# Mutating an antibody against a Hyphomicrobiales cation transporter

Our target was a cation transporter from Hyphomicrobiales, possibly just one domain of it: MPYANNADLPDAVRHNLLEHAQDIYREAFNHAFAAHVGDPRQEEGAHRIAWAAVKRSYMKLGGQWVGKADTRRAFRDTARQLRSR

We started from this antibody Fv, with each chain numbered sequentially: VH: QVQLQESGPGLVKPSETLSLTCTVSGGSISRNYWSWIRQPPGKGLEWIGYIDNKRRTNYNPSLKSRVTISVDTAKNQFSLNLNSVTAADTAVYYCARGAIIFDPDRGLIRIMDVWGQGTPVTVSS VL: DIVMTQSPLSLPVTPGEPASMSCRSSQSLQLFDDNNDLDWYLQKPGQSPQLLIYLASKRFSGVSDRFSGSGSGTNFTLKISRVEAEDVGVYYCMQTLQSSYTFGPGTKVDIK

Modelled complex:
Amino acid sequence: MPYANNADLPDAVRHNLLEHAQDIYREAFNHAFAAHVGDPRQEEGAHRIAWAAVKRSYMKLGGQWVGKADTRRAFRDTARQLRSR
Amino acid sequence: QVQLQESGPGLVKPSETLSLTCTVSGGSISRNYWSWIRQPPGKGLEWIGYIDNKRRTNYNPSLKSRVTISVDTAKNQFSLNLNSVTAADTAVYYCARGAIIFDPDRGLIRIMDVWGQGTPVTVSS
Amino acid sequence: DIVMTQSPLSLPVTPGEPASMSCRSSQSLQLFDDNNDLDWYLQKPGQSPQLLIYLASKRFSGVSDRFSGSGSGTNFTLKISRVEAEDVGVYYCMQTLQSSYTFGPGTKVDIK
Repeated sequence: MPYANNADLPDAVRHNLLEHAQDIYREAFNHAFAAHVGDPRQEEGAHRIAWAAVKRSYMKLGGQWVGKADTRRAFRDTARQLRSR
Repeated sequence: QVQLQESGPGLVKPSETLSLTCTVSGGSISRNYWSWIRQPPGKGLEWIGYIDNKRRTNYNPSLKSRVTISVDTAKNQFSLNLNSVTAADTAVYYCARGAIIFDPDRGLIRIMDVWGQGTPVTVSS
Repeated sequence: DIVMTQSPLSLPVTPGEPASMSCRSSQSLQLFDDNNDLDWYLQKPGQSPQLLIYLASKRFSGVSDRFSGSGSGTNFTLKISRVEAEDVGVYYCMQTLQSSYTFGPGTKVDIK
């Protein structure tokens, strides 16, 4: 598995995504990476697929990516997330 | 902040190996991608190849049989070896950083954002 | 192999006027998403190349908003809204779709 934990994700991913979005990214990346063994674009393609998976589930709100189903709850949590960054 | 400087001999004899080193300062070689590019006199840019943070390489197919790119993490350097050179390999050689950045539309991307000054290499008897 | 072409190869310009140049690829530079794997570089006389535009249309940090990139698929354009003397040099497009990158031949911009 290329990324066993969210802490193993690239710094740019960890910097820009909340923990649950990082879970989606990591799981989608690992699945896509395993499916494209032998492809010279294996890692690059896996990153693009992982980001697409996050975007299907999330939207950018107030400078952060939040779940589309959780938009109202995300407003209440935004201050906490900003301080943890 | 990050600076790259090419070094190596400016003159190489035909059939010998061209060896160049790029020294990285103000940042760690253990991150990002690292590329070599060349430019023959009066001509355009030609990408040679890159090495990534996991030591994986990708090379221009026209050069692949003769080229090796490597990293020395202790010296914070990466290097180019080009075997069996001819006059056609006379060029200015550049090293460049392939920075990994985040874009809202793509996610992770690589861009060649920092380049060395370039070092001229002549292949001549 | 993706072949990159650029036109014109030589572009004389007048300071203060707009300028436009084209880049064409032998196959689409889109893969896995709607983004285009096309970067633009400027090499000023006697200098190393510098990144201007990435993903066909995004300006790199510090690049003047006089520069804009557009296009998709196989056809791309770089525009300068008002040419300045410091814009002189050779402009290269480069595809990054494949693991092996390819530059176009360049458009040389000169002040007439």

Nothing was measured in a lab: the structures were predicted, and every effect was judged from the computed interface.

## Trial 1: L:L31I

We began with L:L31I, in CDR-L1. (H: and L: mark the antibody's heavy and light chains; residues without a prefix belong to the target.) The leucine made a backbone hydrogen bond to R48.

In silico, the variant's affinity declined relative to the parent sequence, meaning the best design so far. It could not be placed reliably on the target, so we had no new contacts to read. Isoleucine branches right next to the backbone, which may have strained the loop.

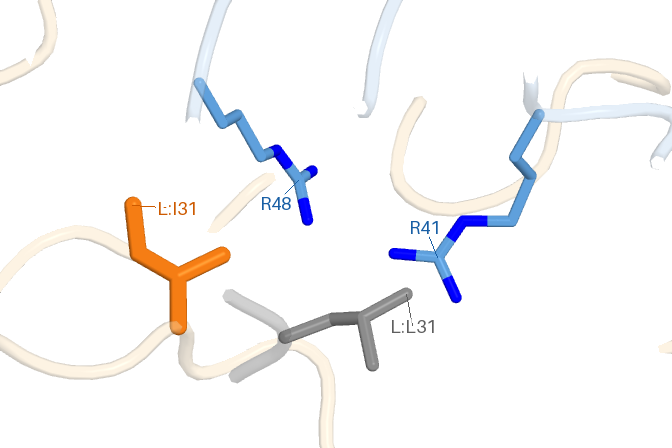
L:L31I near R41 and R48, with the old side chain in gray, the new one in orange and target residues in blue. In every panel, a dashed line is a polar contact in that particular model; the description keeps to bonds found in a majority of the models.

## Trial 2: H:G107T

Next came H:G107T, in CDR-H3, where the glycine only grazed W51.

Predicted binding strength was far lower than for the parent sequence, and again no dependable binding mode emerged. Glycine takes little room and allows backbone angles that other residues resist, and the loop may have needed either property.

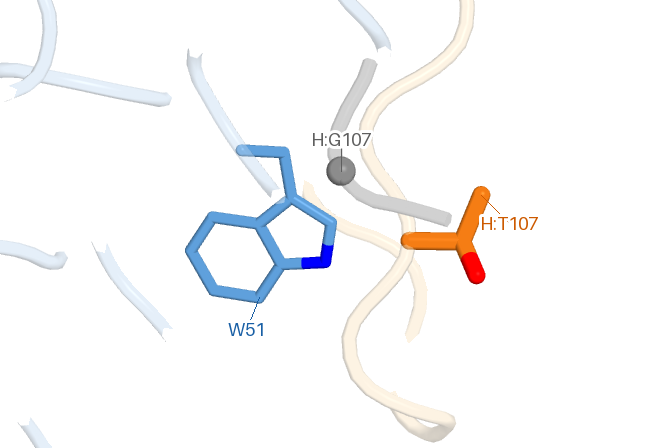
H:G107T beside the target's W51.

## Trial 3: H:F102D

In the same loop, H:F102D replaced a ring that rested against A12, N16 and W51.

The binder's modelled hold on the target was much weaker, and its position became uncertain. Aspartate is short and costly to strip of water, so it was probably a poor substitute on this largely nonpolar patch.

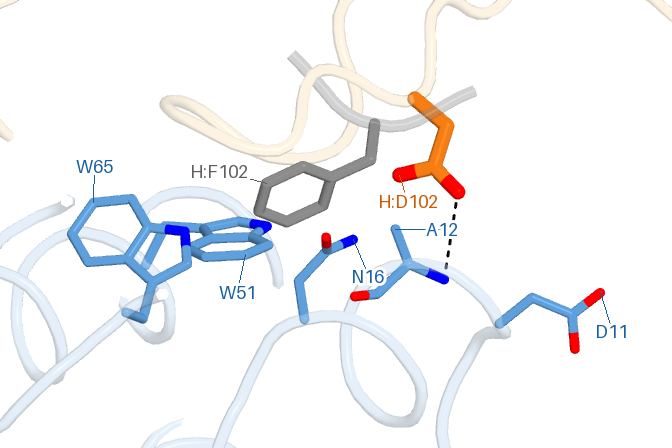
H:F102D with D11, A12, N16, W51 and W65.

## Trial 4: H:L108F

H:L108F enlarged a CDR-H3 side chain that lay against P10, V13 and H47.

Predicted recognition of the target improved, and this variant became the parent sequence. The phenylalanine kept those neighbors and reached A12, plausibly covering the patch more fully. Other contacts moved too: L:F32 gained packing with R41 and L:D33 with R48, while the salt bridges from H:R31 to D11 and H:R56 to E43 disappeared.

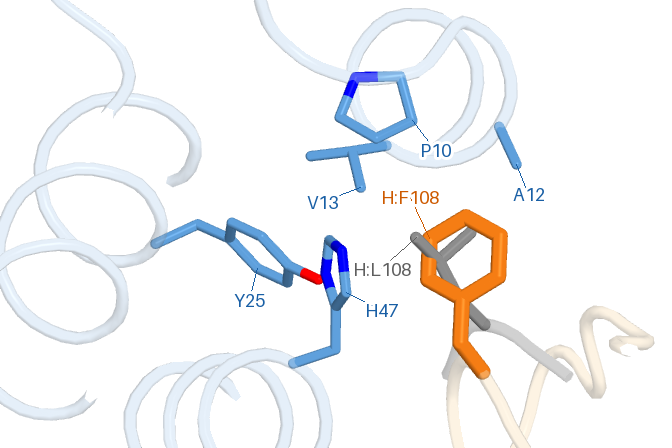
H:L108F among P10, A12, V13, Y25 and H47.

## Trial 5: L:D37E

L:D37E lengthened a CDR-L1 acid that formed salt bridges with R41 and R48.

Here the computed binding verdict was strongly unfavorable. The glutamate kept both bridges, but it came close to the negatively charged E44, and L:F32 lost its packing against both arginines. Charge alone was apparently not enough; the acid's reach seemed to matter too.

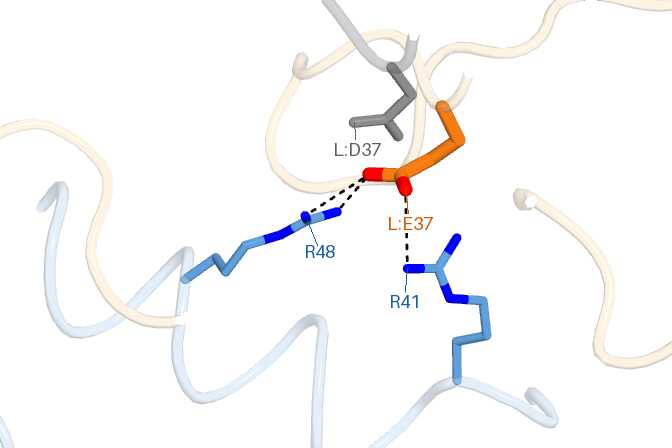
L:D37E with R41 and R48.

## Trial 6: H:I100Y

H:I100Y put an aromatic ring at a CDR-H3 position that had no consistent contact with the target.

In silico, affinity fell below that of the parent sequence. The tyrosine met P10, but the antibody shifted. H:R31 regained its bridge to D11 while approaching the like-charged R14, H:F102 left A12, and H:D105 lost its backbone hydrogen bond to W51. The new contacts may not have repaid that disturbance.

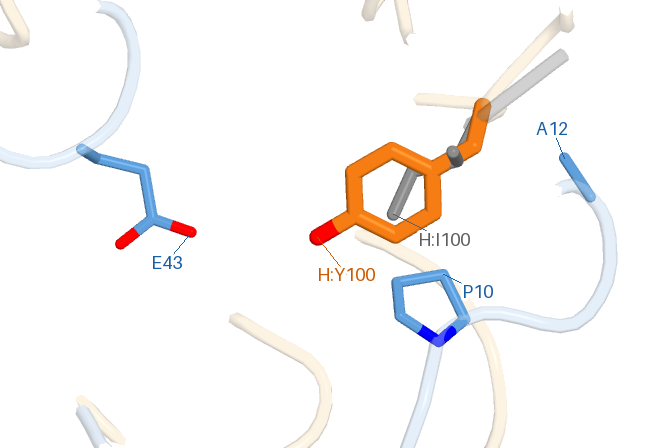
H:I100Y near P10, A12 and E43, with the old binder laid onto the new pose.

## Trial 7: H:R110Y + L:F32M + L:D33Y

This trial combined H:R110Y + L:F32M + L:D33Y. H:R110 had packed and paired with E44, though it sat near the positive R41. L:F32 had lain against R41, G45, R48 and I49, and L:D33 had packed and paired with R48.

Binding strength was predicted to be far lower. The antibody moved, leaving H:Y110 against E44, L:M32 against A52 and L:Y33 just brushing R56. L:D37 also lost its bridge to R41. Giving up so much charge pairing probably hurt, but we could not blame any one mutation.

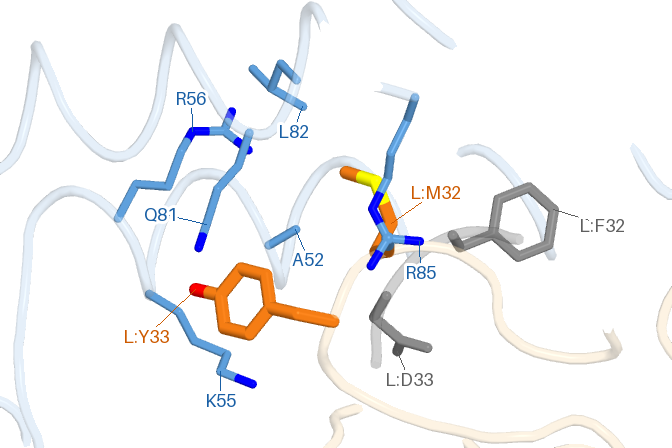
L:F32M and L:D33Y with A52, K55, R56, Q81, L82 and R85, the old binder laid onto the new pose.

## Trial 8: H:R106E

H:R106E reversed the charge of a CDR-H3 residue that made only glancing contact with W51.

The binder's predicted hold grew stronger, and we carried this mutation forward alongside H:L108F. The glutamate formed a salt bridge with K55, although H:D105 lost its backbone hydrogen bond to that lysine. With R48 and K55 on it, this stretch of target helix is positive, so an acid likely suited it better.

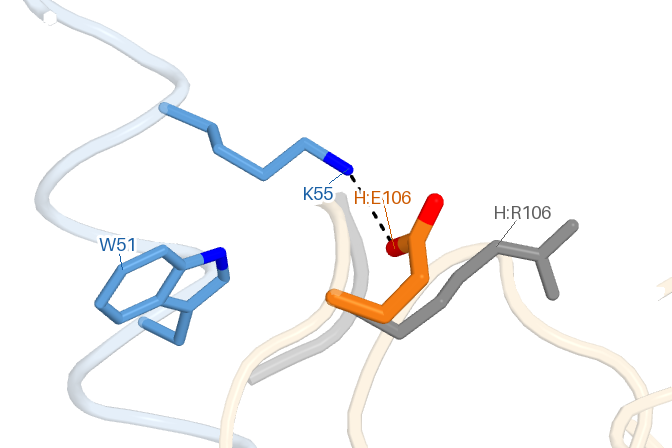
H:R106E beside W51 and K55.

## Trial 9: H:E106Y

At that same position, H:E106Y exchanged the partner of K55 for a neutral ring.

Modelled recognition was poorer than in the parent sequence. The tyrosine merely skimmed W51, and the salt bridge was gone, though the backbone bond from H:D105 to K55 returned. Together with the previous trial, this suggested that the benefit came from supplying a negative charge, beyond simply removing a positive one.

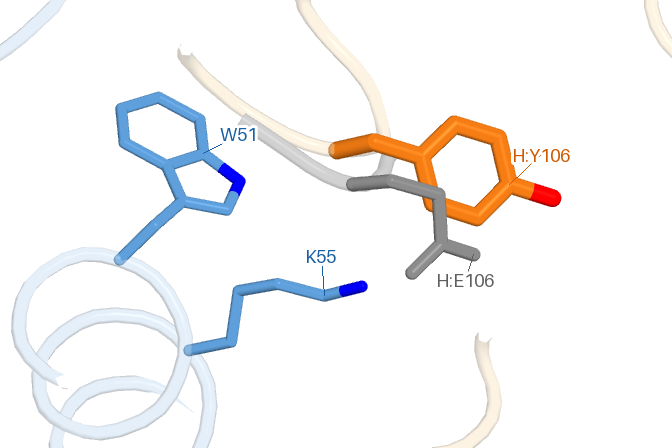
H:E106Y beside W51 and K55.

## Trial 10: H:I100Y

H:I100Y came up again, now in a parent sequence containing H:E106. The isoleucine still had no lasting partner on the target.

The predicted binding verdict was neutral, so the isoleucine stayed. This time the tyrosine lay against E44 and H47 and hydrogen-bonded to the backbone of E44. The contacts did not explain why that brought no gain. Notice that the same mutation had behaved differently in a slightly different antibody.

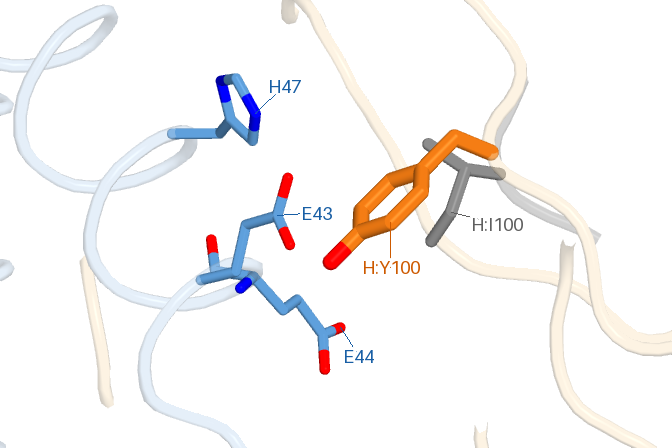
H:I100Y near E43, E44 and H47.

## Trial 11: H:F108L

H:F108L restored the original leucine, removing the ring that contacted P10, A12, V13 and H47.

In silico, affinity dropped sharply, and no trustworthy placement was found. The direction agreed with trial 4: in this setting, the larger side chain seemed to help seat the loop. Still, leucine had been workable in the starting design, and the contacts left the size of the drop unexplained.

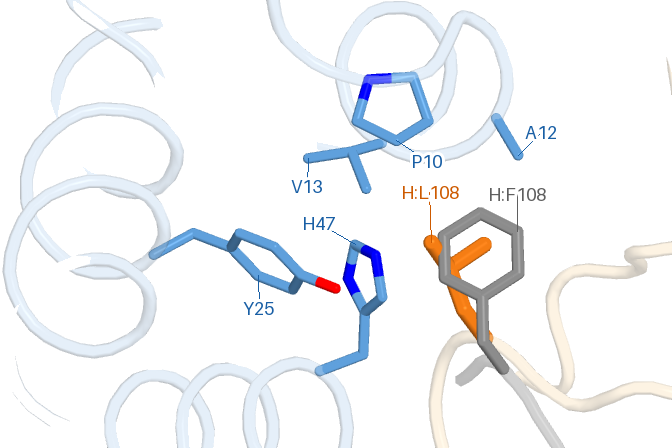
H:F108L among P10, A12, V13, Y25 and H47.

## Trial 12: H:E106Y + H:R110Y + L:D37E

H:E106Y + H:R110Y + L:D37E altered a set of salt-bridging residues. H:E106 had paired with K55, H:R110 with E44, and L:D37 with R41 and R48.

Computed binding strength was far below that of the parent sequence. The antibody shifted: H:Y106 only brushed R48 and W51, H:Y110 found no stable partner, and L:E37 bridged to R48 alone. H:D105 lost its links to W51 and K60. Since H:E106Y and L:D37E had each been unfavorable alone, we could not tell what H:R110Y contributed.

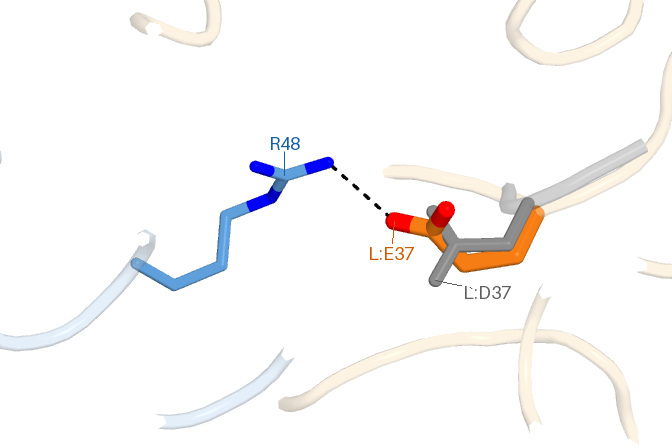
L:D37E near R48, with the old binder laid onto the new pose.

## Trial 13: L:L31E

L:L31E placed an acid in CDR-L1, where the leucine by now made only light contact with R41.

The binder's predicted hold was essentially unchanged, and the mutation was not kept. The glutamate formed a salt bridge with R41 but also sat near D39. Attraction and repulsion may have roughly cancelled.

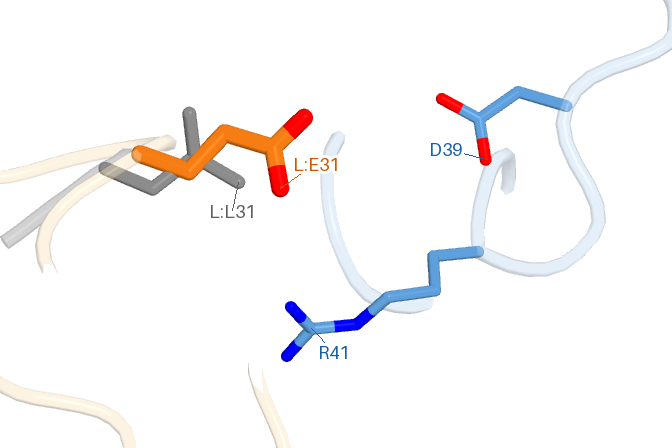
L:L31E with D39 and R41.

## Trial 14: H:F102Y + H:P104K + L:S99M

Then came H:F102Y + H:P104K + L:S99M. H:F102 had rested on A12, N16 and W51, H:P104 had grazed W51, K60 and W65, and L:S99, in CDR-L3, had touched P40.

Predicted recognition was poorer. H:Y102 kept A12 and W51 and hydrogen-bonded to N16, H:K104 made a backbone hydrogen bond to K60, and L:M99 reached both P40 and R41. However, H:R110 lost its bridge to E44 and L:F32 came away from R41. Those losses may have outweighed the gains, though no single mutation could be held responsible.

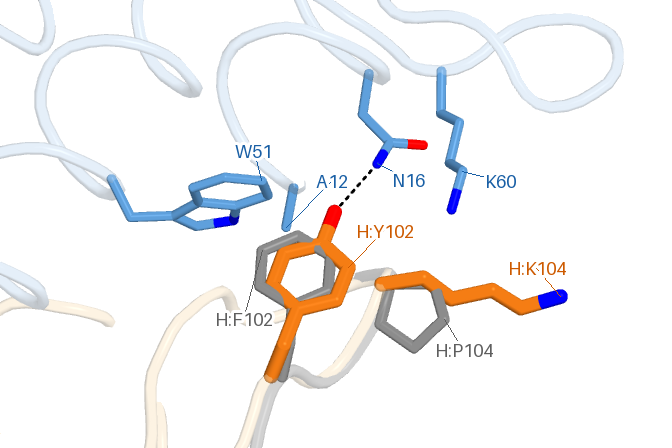
H:F102Y and H:P104K with A12, N16, W51 and K60.

## Trial 15: H:F102T

H:F102T put a small polar residue in place of the ring contacting A12, N16 and W51.

The computed binding verdict was unfavorable. Threonine kept just a faint contact with A12, while H:P104 gained a backbone hydrogen bond to K60. As with aspartate, a short side chain apparently could not cover the surface that phenylalanine did.

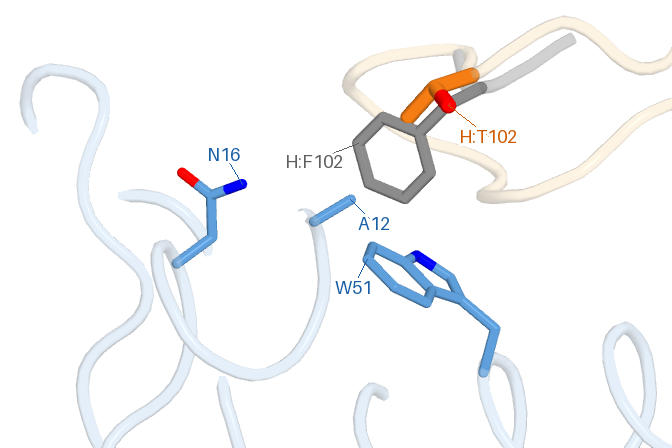
H:F102T with A12, N16 and W51.

## Trial 16: H:G107P

H:G107P swapped the flexible glycine at the edge of W51 for the most constrained residue.

In silico, affinity declined steeply. The proline lightly touched R48 and W51, and the loop's contacts rearranged. H:F102 traded N16 for V13, H:D105 lost its backbone bond to W51, and H:E106 lost its bridge to K55. A new bridge from H:K54 to E43 did not compensate. This fitted the idea that glycine allowed the loop to position its neighbors.

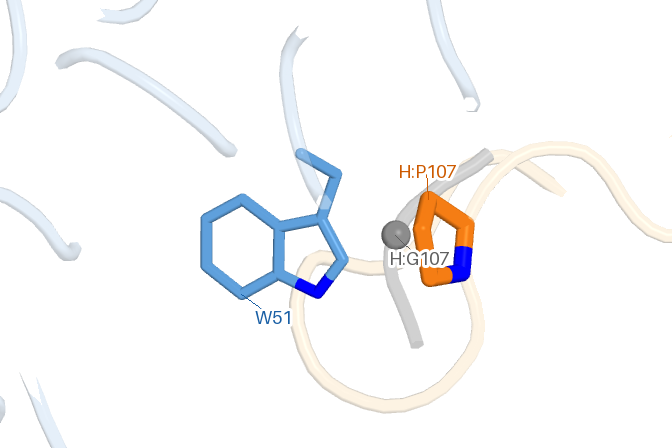
H:G107P beside W51.

## Trial 17: H:G107W + H:R110K + L:F32T

H:G107W + H:R110K + L:F32T changed the glycine next to W51, the arginine paired with E44, and the ring lying against R41, G45, R48 and I49.

Binding strength was predicted to be much lower, with no reliable arrangement of the complex. Given the earlier results at H:G107, the bulky tryptophan was a reasonable suspect, but the other mutations could also have contributed.

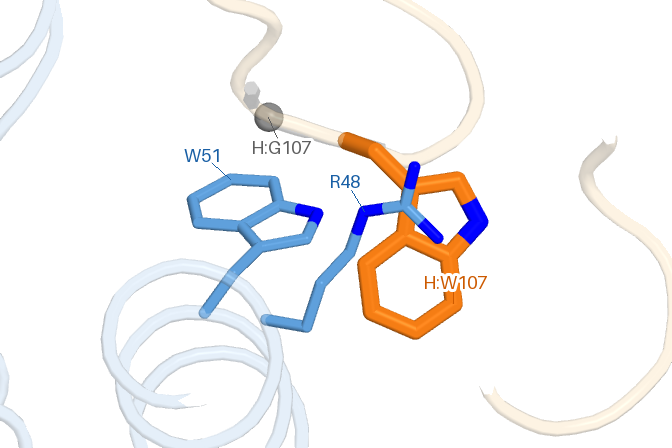
H:G107W near R48 and W51.

## Trial 18: H:F108L + H:I111V + L:L31Y

In H:F108L + H:I111V + L:L31Y, the outgoing phenylalanine had contacted P10, A12, V13 and H47. H:I111, also in CDR-H3, had no regular target contact, and L:L31 only brushed R41.

The binder's modelled hold was stronger, and this became the new parent sequence. H:L108 contacted P10, V13 and H47, H:V111 stayed clear of the target, and L:Y31 settled against R41, G45 and R48. L:F32 gave up R41 and G45, L:D33 regained packing with R48, and H:R110 lost its bridge to E44.

Remember that H:F108L alone had fared very badly in the same parent sequence. The other two mutations together therefore more than offset it. The tyrosine's new contacts offered a plausible explanation, but we never separated it from H:I111V.

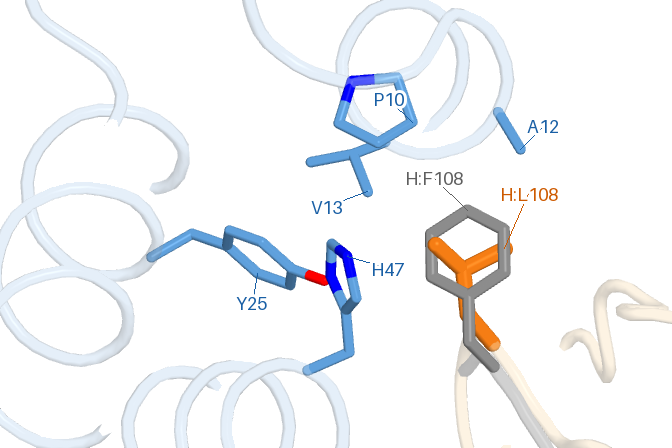
H:F108L among P10, A12, V13, Y25 and H47.

## The resulting design

The best design overall was the one from trial 18: VH: QVQLQESGPGLVKPSETLSLTCTVSGGSISRNYWSWIRQPPGKGLEWIGYIDNKRRTNYNPSLKSRVTISVDTAKNQFSLNLNSVTAADTAVYYCARGAIIFDPDEGLIRVMDVWGQGTPVTVSS VL: DIVMTQSPLSLPVTPGEPASMSCRSSQSLQYFDDNNDLDWYLQKPGQSPQLLIYLASKRFSGVSDRFSGSGSGTNFTLKISRVEAEDVGVYYCMQTLQSSYTFGPGTKVDIK

It differed from the start by H:R106E + H:I111V + L:L31Y. Its predicted binding was far better than the starting design's, and its interface was modelled with confidence.

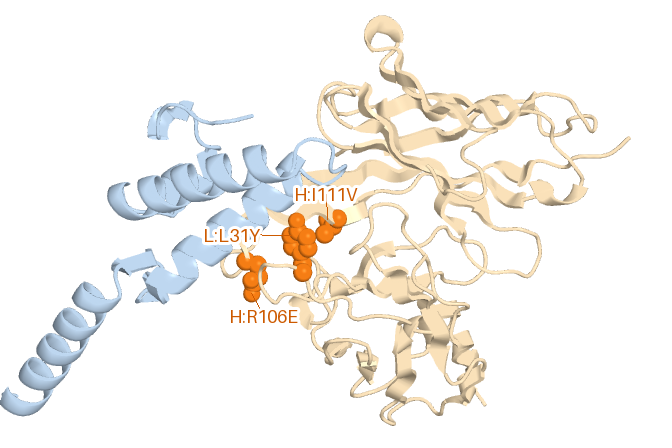
The whole final complex, with the target in pale blue, the binder in pale orange and side chains that differ from the start as orange spheres.

## What this target wants from a binder

The predictions favored large hydrophobic side chains on CDR-H3: H:F102 against A12, N16 and W51, and a residue at H:108 against P10, V13 and H47. Phenylalanine won the single-mutation comparisons at H:108, but leucine served once L:Y31 and H:V111 were present. Between those positions, the predictions favored keeping H:G107.

They also favored acids facing the target's positive residues: H:E106 for K55, H:D105 for K60, L:D33 for R48, and the short L:D37 for R41 and R48. Around those arginines, the best design placed L:Y31, with L:F32 against I49 and the backbones of L:T96 and L:L97 hydrogen-bonded to R41.

The predictions argued against small polar residues at H:102, replacing H:G107, lengthening L:D37, and giving up the acid at H:106. New contacts alone, such as those of tyrosine at H:100 or glutamate at L:31, brought no predicted gain, so each mutation was best judged by its effect on the whole interface.